The target is an autophagy-related protein from a flowering plant (Mesangiospermae), or possibly one domain of it.

Target sequence: MFFCEWLLRYLSRFCLLSKFFILISEKRQAEASRIREKYPDRIPVIVEKAERSAIPDIDKKKYLVPADLTVGQFVYVIRKRINLSAEKAIFMFVNNTLPPTASMMSTIYEAHRDEDGYLYMMYNGENTFGSSYDDMLVD

Starting minibinder, 93 residues: GEEEEGESEADREAREAREELGGSPEEAEDILERMESANLEELVELLVDAVWYAFIDDYEEVGRRLFELAEENEDDEEGLREALREEIESLLQ

Backbone model:
């Protein structure tokens, strides 16, 4: 009896959590869909800082960029958003690779968009994506 | 012509997206009004709406907080509802 009651209470909490994430997923997919329908010349982008990076955090992660904006132009936007000093480097990654700065965001989107309809990009102050894995292998 | 003002275009896009995605000032007042009589399941729906209104991207942290509130208020459904209302209100600020 007490074990069954504990299990039912645990499952009830899990059901609430499951409902939360199902609704979040539906909202995100609907968001990207509406954006693409209303603004077909725009690319929905989510930008995140690489883990263990010393580069400043960003206060806004969602962007809707012109499809013909280049990667290099978008890097400049992010640089300004985080107030990065002119002498400090920033690198923008897509799927753990550094896209060509002359590429249009639409080209990157078509090649790398997520199933939810967003393009995910990560920024770092170093061009060493995966350095934590290397740290594990090197003593 | 310096292209630094992607922020200003992004600010316009954020306002429009907020209005499209339920982030308008009217949505915040609607959420607050609906909370007063919401059951537990409806409060989770309103939590999602508040997360969307606030442009929060760390859903794992919000989900972790939801689970913590449920643990803290085990067998106290009214306490959990009140804790969820407080959480939602903090997101709408």
């Amino acid at each position: 009896m007490f074990f069954c009651e504990w299990l039912l209470r645990y499952l009830s909490r899990f059901c609430l959590l499951s409902k939360f994430f199902i609704l979040i997923s539906e909202k995100r997919q609907a968001e990207a869909s509406r954006i693409r329908e209303k603004y077909p010349d725009r690319i929905p982008v989510i930008v995140e800082k690489a883990e263990r990076s010393a580069i400043p955090d960003i206060d806004k992660k969602k962007y809707l960029v012109p499809a013909d904006l280049t990667v290099g132009q978008f890097v400049y936007v992010i640089r300004k958003r985080i107030n990065l000093s002119a002498e400090k480097a920033i690198f923008m990654f897509v799927n753990n690779t550094l896209p060509p700065t002359a590429s249009m965001m639409s080209t990157i989107y078509e090649a790398h968009r997520d199933e939810d309809g967003y393009l995910y990009m990560m920024y770092n102050g170093e061009n060493t994506f995966g350095s934590s894995y290397d740290d594990m292998l090197v003593d | 012509g310096e292209e630094e003002e992607g922020e200003s275009e992004a600010d316009r896009e954020a306002r429009e997206a907020r209005e499209e995605l339920g982030g308008s000032p009217e949505e915040a007042e609607d959420i607050l009004e609906r909370m007063e009589s919401a059951n537990l399941e409806e409060l989770v729906e309103l939590l999602v709406d508040a997360v969307w209104y606030a442009f929060i991207d760390d859903y794992e942290e919000v989900g972790r907080r939801l689970f913590e509130l449920a643990e803290e208020n085990e067998d106290d459904e009214e306490g959990l509802r009140e804790a969820l209302r407080e959480e939602i209100e903090s997101l709408l600020q």

The site includes a helical stretch of the target, where Leu16, Leu17, Phe20, Leu23 and Ile24 lie among charged residues, and a region around the strand from Lys62 to Pro66. The binder meets it mainly through helices 1, 3 and 4. All structures and binding effects here are computed, not measured. Every swap is in the binder, and each mutant is made from and compared with the incumbent, the best design so far.

## Mutant 1

With p.Glu7Leu in a loop and p.Leu66Val in helix 4, predicted affinity is lower. Leu7 reaches target Tyr63 and Val77, where glutamate had no steady partner, but the shorter Val66 loses target Leu17 and Phe20. That loss may outweigh the gain. The starting design remains the incumbent.

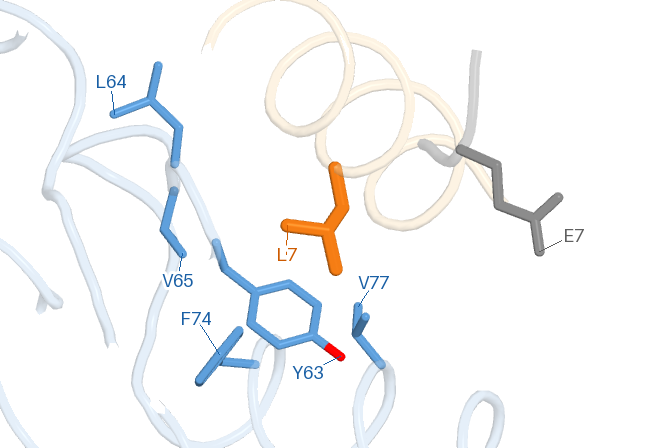
The p.Glu7Leu swap near target Tyr63 and Val77, with the old side chain gray, the new one orange and target residues blue. Dashes in these pictures mark polar contacts in a single prediction; the text follows the consensus of the predictions, so the two can differ.

## Mutant 2

The charge reversals p.Glu13Lys in helix 1 and p.Glu74Lys in a loop are together predicted to be harmful. Position 13 loses its salt bridge to target Arg42, position 74 now only grazes target Arg9 and Arg13, and the binder shifts. Repulsion between lysines and arginines is a plausible cause. Neither swap is kept.

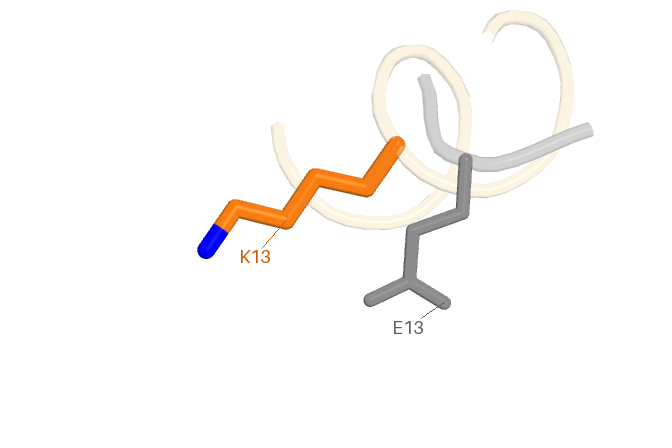
The p.Glu13Lys swap, with the old binder overlaid on the new pose.

## Mutant 3

Combining p.Leu21Tyr in helix 1 with p.Val48Leu in helix 3 makes the design far less likely to bind, by the model. In the incumbent, Leu21 touches target Glu31, and Val48 nestles among target Phe20, Leu23, Ile24 and Lys27. Larger side chains may not fit, but the mutant cannot be placed reliably enough to tell. It is dropped.

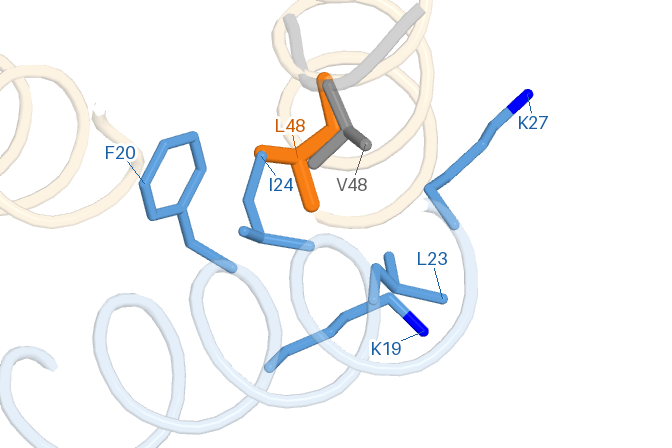
The p.Val48Leu swap, overlaid on the earlier pose beside target Phe20, Leu23 and Ile24.

## Mutant 4

Predicted affinity is higher with p.Glu13Phe and, in helix 3, p.Trp52Phe. Position 13 trades its salt bridge for packing against target Tyr63, Val65, Pro66, Leu69 and Val77, plus a backbone-to-backbone hydrogen bond with target Leu64. Phe52 keeps tryptophan's packing against target Ile24, Lys27, Arg28 and Glu31 but loses the hydrogen bond to Glu31. Covering the nonpolar patch by the strand probably helps, though neither swap is tested alone. Both carry forward.

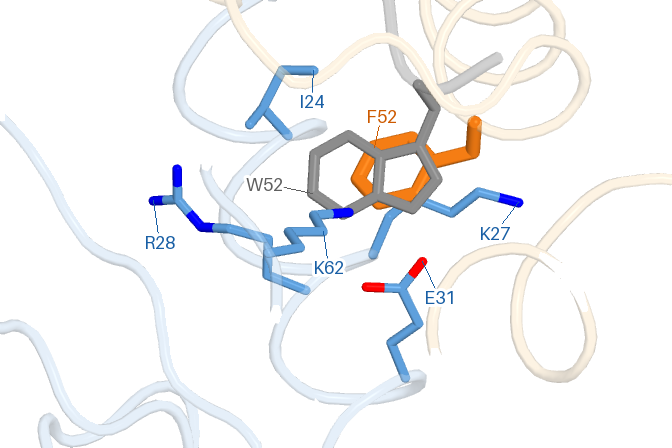
The p.Trp52Phe swap beside target Ile24, Lys27, Arg28 and Glu31.

## Mutant 5

On its own, p.Tyr59Leu in helix 4 is predicted to be helpful. Tyrosine lies against target Ile24 and Arg28 and hydrogen-bonds to target Lys62, whereas leucine here retains only Ile24. The contacts do not explain the gain. Leu59 joins the incumbent.

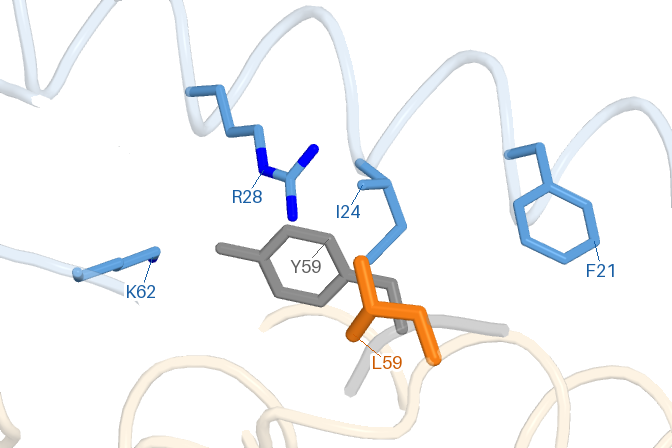
The p.Tyr59Leu swap near target Ile24, Arg28 and Lys62.

## Mutant 6

The helix 1 swap p.Glu20Tyr leaves predicted affinity about level. Tyrosine keeps glutamate's packing against target Tyr39 and Leu64 but gives up the rest, including a salt bridge to target Lys38 and a hydrogen bond to Tyr39. The ring may compensate, or those polar contacts may be worth little. Glu20 stays.

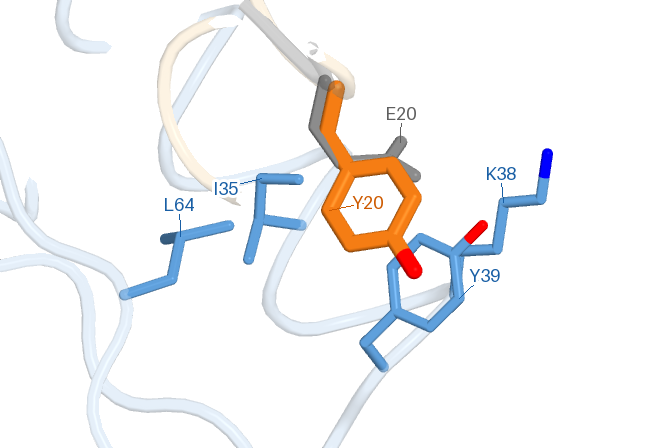
The p.Glu20Tyr swap among target Ile35, Lys38, Tyr39 and Leu64.

## Mutant 7

Two helix 3 swaps, p.Glu45Phe and p.Val48Glu, give far lower predicted affinity, and no dependable placement emerges. Phe45 cannot replace glutamate's salt bridge to target Lys19, and Glu48 puts a charge where valine meets target Phe20, Leu23 and Ile24. Burying a carboxylate is usually costly, but either swap could be responsible. The incumbent stands.

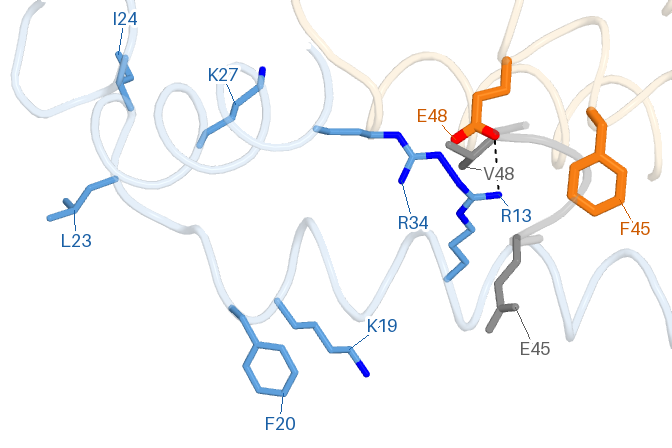
The p.Val48Glu and p.Glu45Phe swaps with target Lys19, Phe20, Leu23 and Ile24.

## Mutant 8

The pair p.Phe13Pro and p.Val44Ala, the latter in helix 3, is predicted to be very harmful. The model finds no convincing pose. Proline lacks both the aromatic ring and the amide hydrogen that may serve the backbone bond with target Leu64, while alanine offers target Phe20 less surface than valine. Both are discarded.

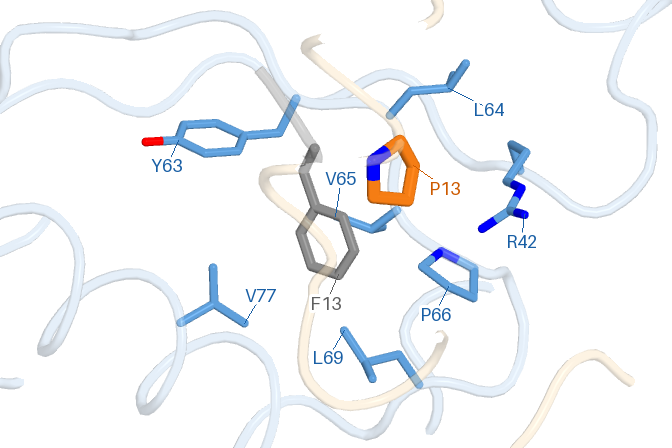
The p.Phe13Pro swap beside target Tyr63, Leu64, Val65 and Pro66.

## Mutant 9

A design with p.Leu21Val and p.Phe52Met is far less likely to bind, by the model. Val21 preserves leucine's contacts with target Glu31 and Ile35. Met52 holds target Lys27 but loses Ile24, Arg28 and Glu31, suggesting that a flexible chain covers this surface less well than a ring. Val21 may also contribute, and neither is retained.

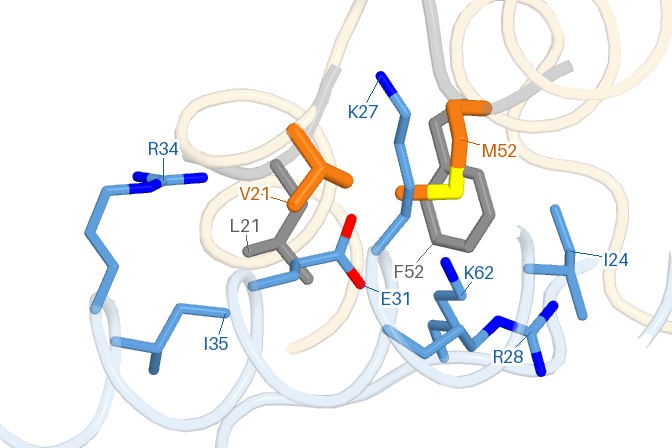
The p.Phe52Met and p.Leu21Val swaps near target Ile24, Lys27, Glu31 and Ile35.

## Mutant 10

Predicted affinity is much lower with p.Arg18Val in helix 1 and p.Leu40Phe in helix 3. Arg18 sits near the like charge of target Lys60, whereas Val18 meets target Tyr63, Val65, Phe74 and Val77. Position 40 still touches target Leu16. However, the binder moves, breaking the salt bridge from its Asp11 to target Arg81 and the backbone bond from its Phe13 to target Leu64. The new packing seems to cost a better arrangement, and the incumbent holds.

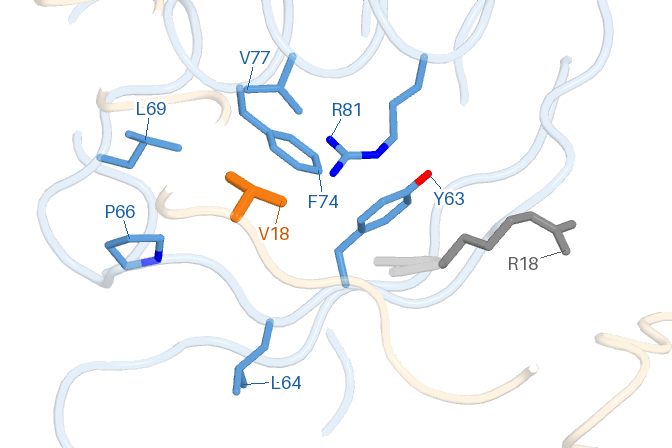
The p.Arg18Val swap near target Tyr63, Phe74 and Val77, with the old binder overlaid on the new pose.

## Mutant 11

Together, p.Phe13Ile and p.Leu21Met are predicted to be harmful. Ile13 keeps target Pro66, Leu69 and Val77 but loses Tyr63, Val65 and the backbone bond to Leu64. Met21 leaves target Glu31 and Ile35 for Lys62 and Leu64. Shape appears to matter as well as hydrophobicity at one or both positions, so Phe13 and Leu21 remain.

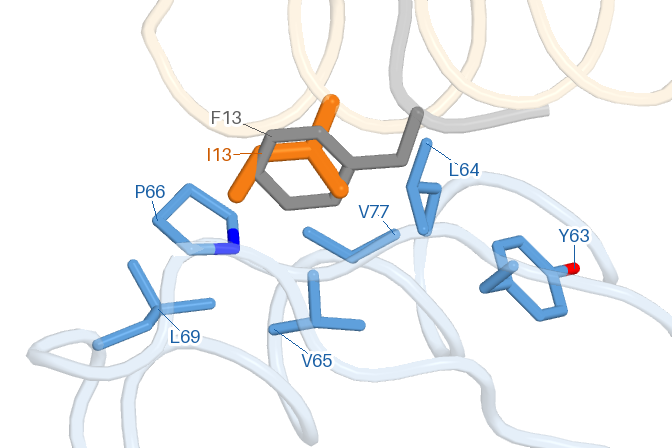
The p.Phe13Ile swap beside target Tyr63, Pro66, Leu69 and Val77.

## Mutant 12

The single swap p.Leu59Asp is predicted to be harmless, with no clear benefit. Aspartate still touches target Ile24 and adds a salt bridge to target Arg28, perhaps just repaying the cost of shedding water from its charge. The incumbent keeps Leu59.

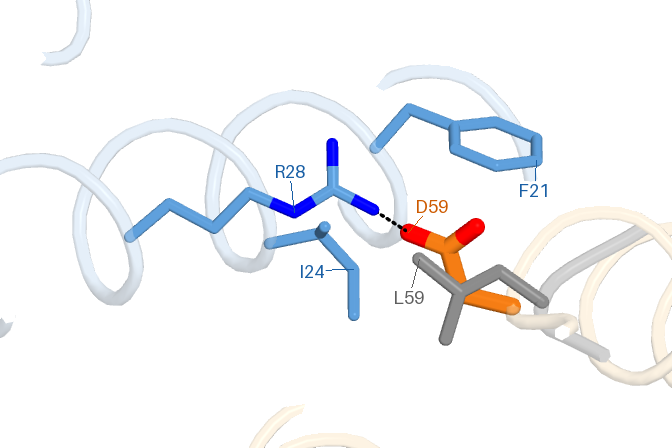
The p.Leu59Asp swap near target Phe21, Ile24 and Arg28.

## Mutant 13

With p.Glu2Arg in a loop and p.Phe67Lys in helix 4, the design is about as likely to bind, by the model. Position 2 loses a glancing touch on target Tyr76. Position 67 exchanges target Tyr10 and Arg13 for Leu17, and binder Glu71 also leaves Arg13. These contacts look dispensable, but neither swap is adopted.

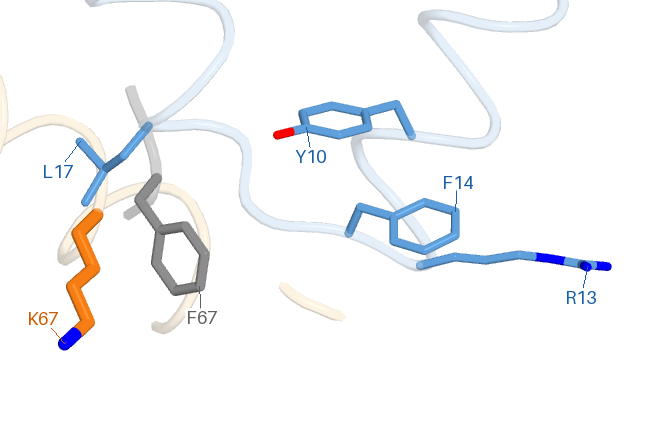
The p.Phe67Lys swap among target Tyr10, Arg13, Phe14 and Leu17.

## Mutant 14

Pairing p.Ala14Arg in helix 1 with p.Glu74Gln raises predicted affinity. Arg14 retains alanine's contacts with target Lys60 and Tyr63 and adds a hydrogen bond to the backbone of target Lys62, as does binder Asp57. Gln74 gives up the salt bridge to target Arg9. Firmer attachment to the strand may outweigh that loss, although the swaps are not separated. Both enter the incumbent.

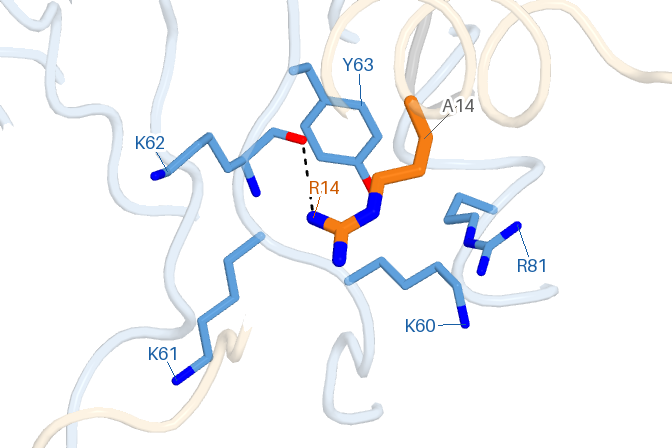
The p.Ala14Arg swap beside target Lys60, Lys62 and Tyr63.

## Mutant 15

Adding p.Ala10Leu in helix 1 and p.Glu71Lys in helix 4 makes the design more likely to bind, by the model. Ala10 touches only target Arg81, while leucine also reaches target Tyr63, Val77 and Ile78. Lys71 merely brushes target Arg13, against which glutamate rested. Better filling of the nonpolar patch is the likelier explanation, though unproven. Both swaps are kept.

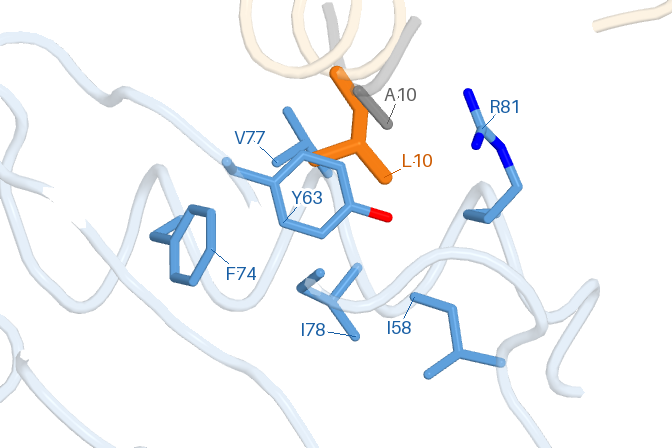
The p.Ala10Leu swap among target Tyr63, Val77, Ile78 and Arg81.

## Mutant 16

Alone, p.Leu10Lys gives far lower predicted affinity. Lysine holds none of leucine's contacts. Binder Asp11 also loses target Arg81, and binder Phe13 loses target Tyr63 and its backbone bond to Leu64. A positive charge probably suits neither the nonpolar patch nor the adjacent arginine. Leu10 stays.

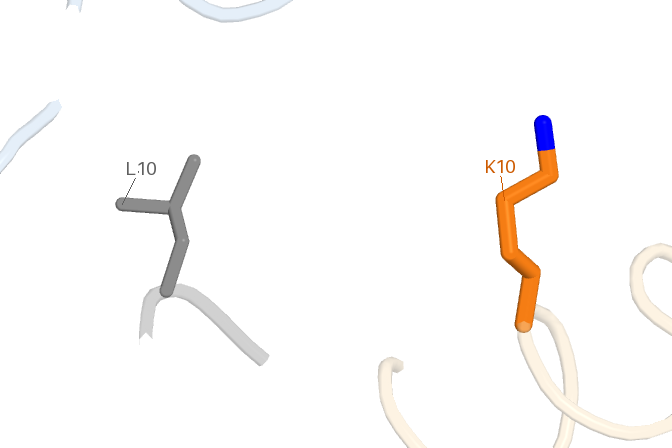
The p.Leu10Lys swap, with the old binder overlaid on the new pose.

## The final incumbent

Mutant 15 is the best design, with far higher predicted affinity than the start and a confidently modelled interface. It carries p.Ala10Leu, p.Glu13Phe, p.Ala14Arg, p.Trp52Phe, p.Tyr59Leu, p.Glu71Lys and p.Glu74Gln.

Final sequence: GEEEEGESELDRFRREAREELGGSPEEAEDILERMESANLEELVELLVDAVFYAFIDDLEEVGRRLFELAKENQDDEEGLREALREEIESLLQ

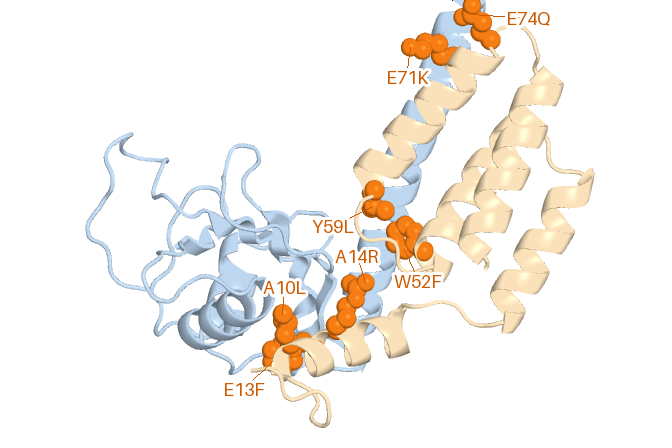
The final complex, with the target pale blue, the binder pale orange and side chains changed from the start as orange spheres.

## What this target wants

The predictions favor covering two nonpolar surfaces. Around target Tyr63, they favor leucine at binder position 10 and phenylalanine at 13, with hydrogen bonds to the target strand's backbone from the main chain of 13 and from arginine at 14. Along target Phe20 and Ile24, they favor compact valines at binder positions 44 and 48, an aromatic ring at 52 and leucine at 66, although this evidence comes from paired swaps.

At binder position 59, leucine or aspartate is favored over tyrosine, while 20 and 67 appear tolerant. An added salt bridge need not raise predicted affinity. The clearest thing to avoid is lysine at 10. Paired swaps also argue against charge or extra bulk at 48, removing the aromatic rings at 13 and 52, and new packing that breaks the backbone bond to target Leu64.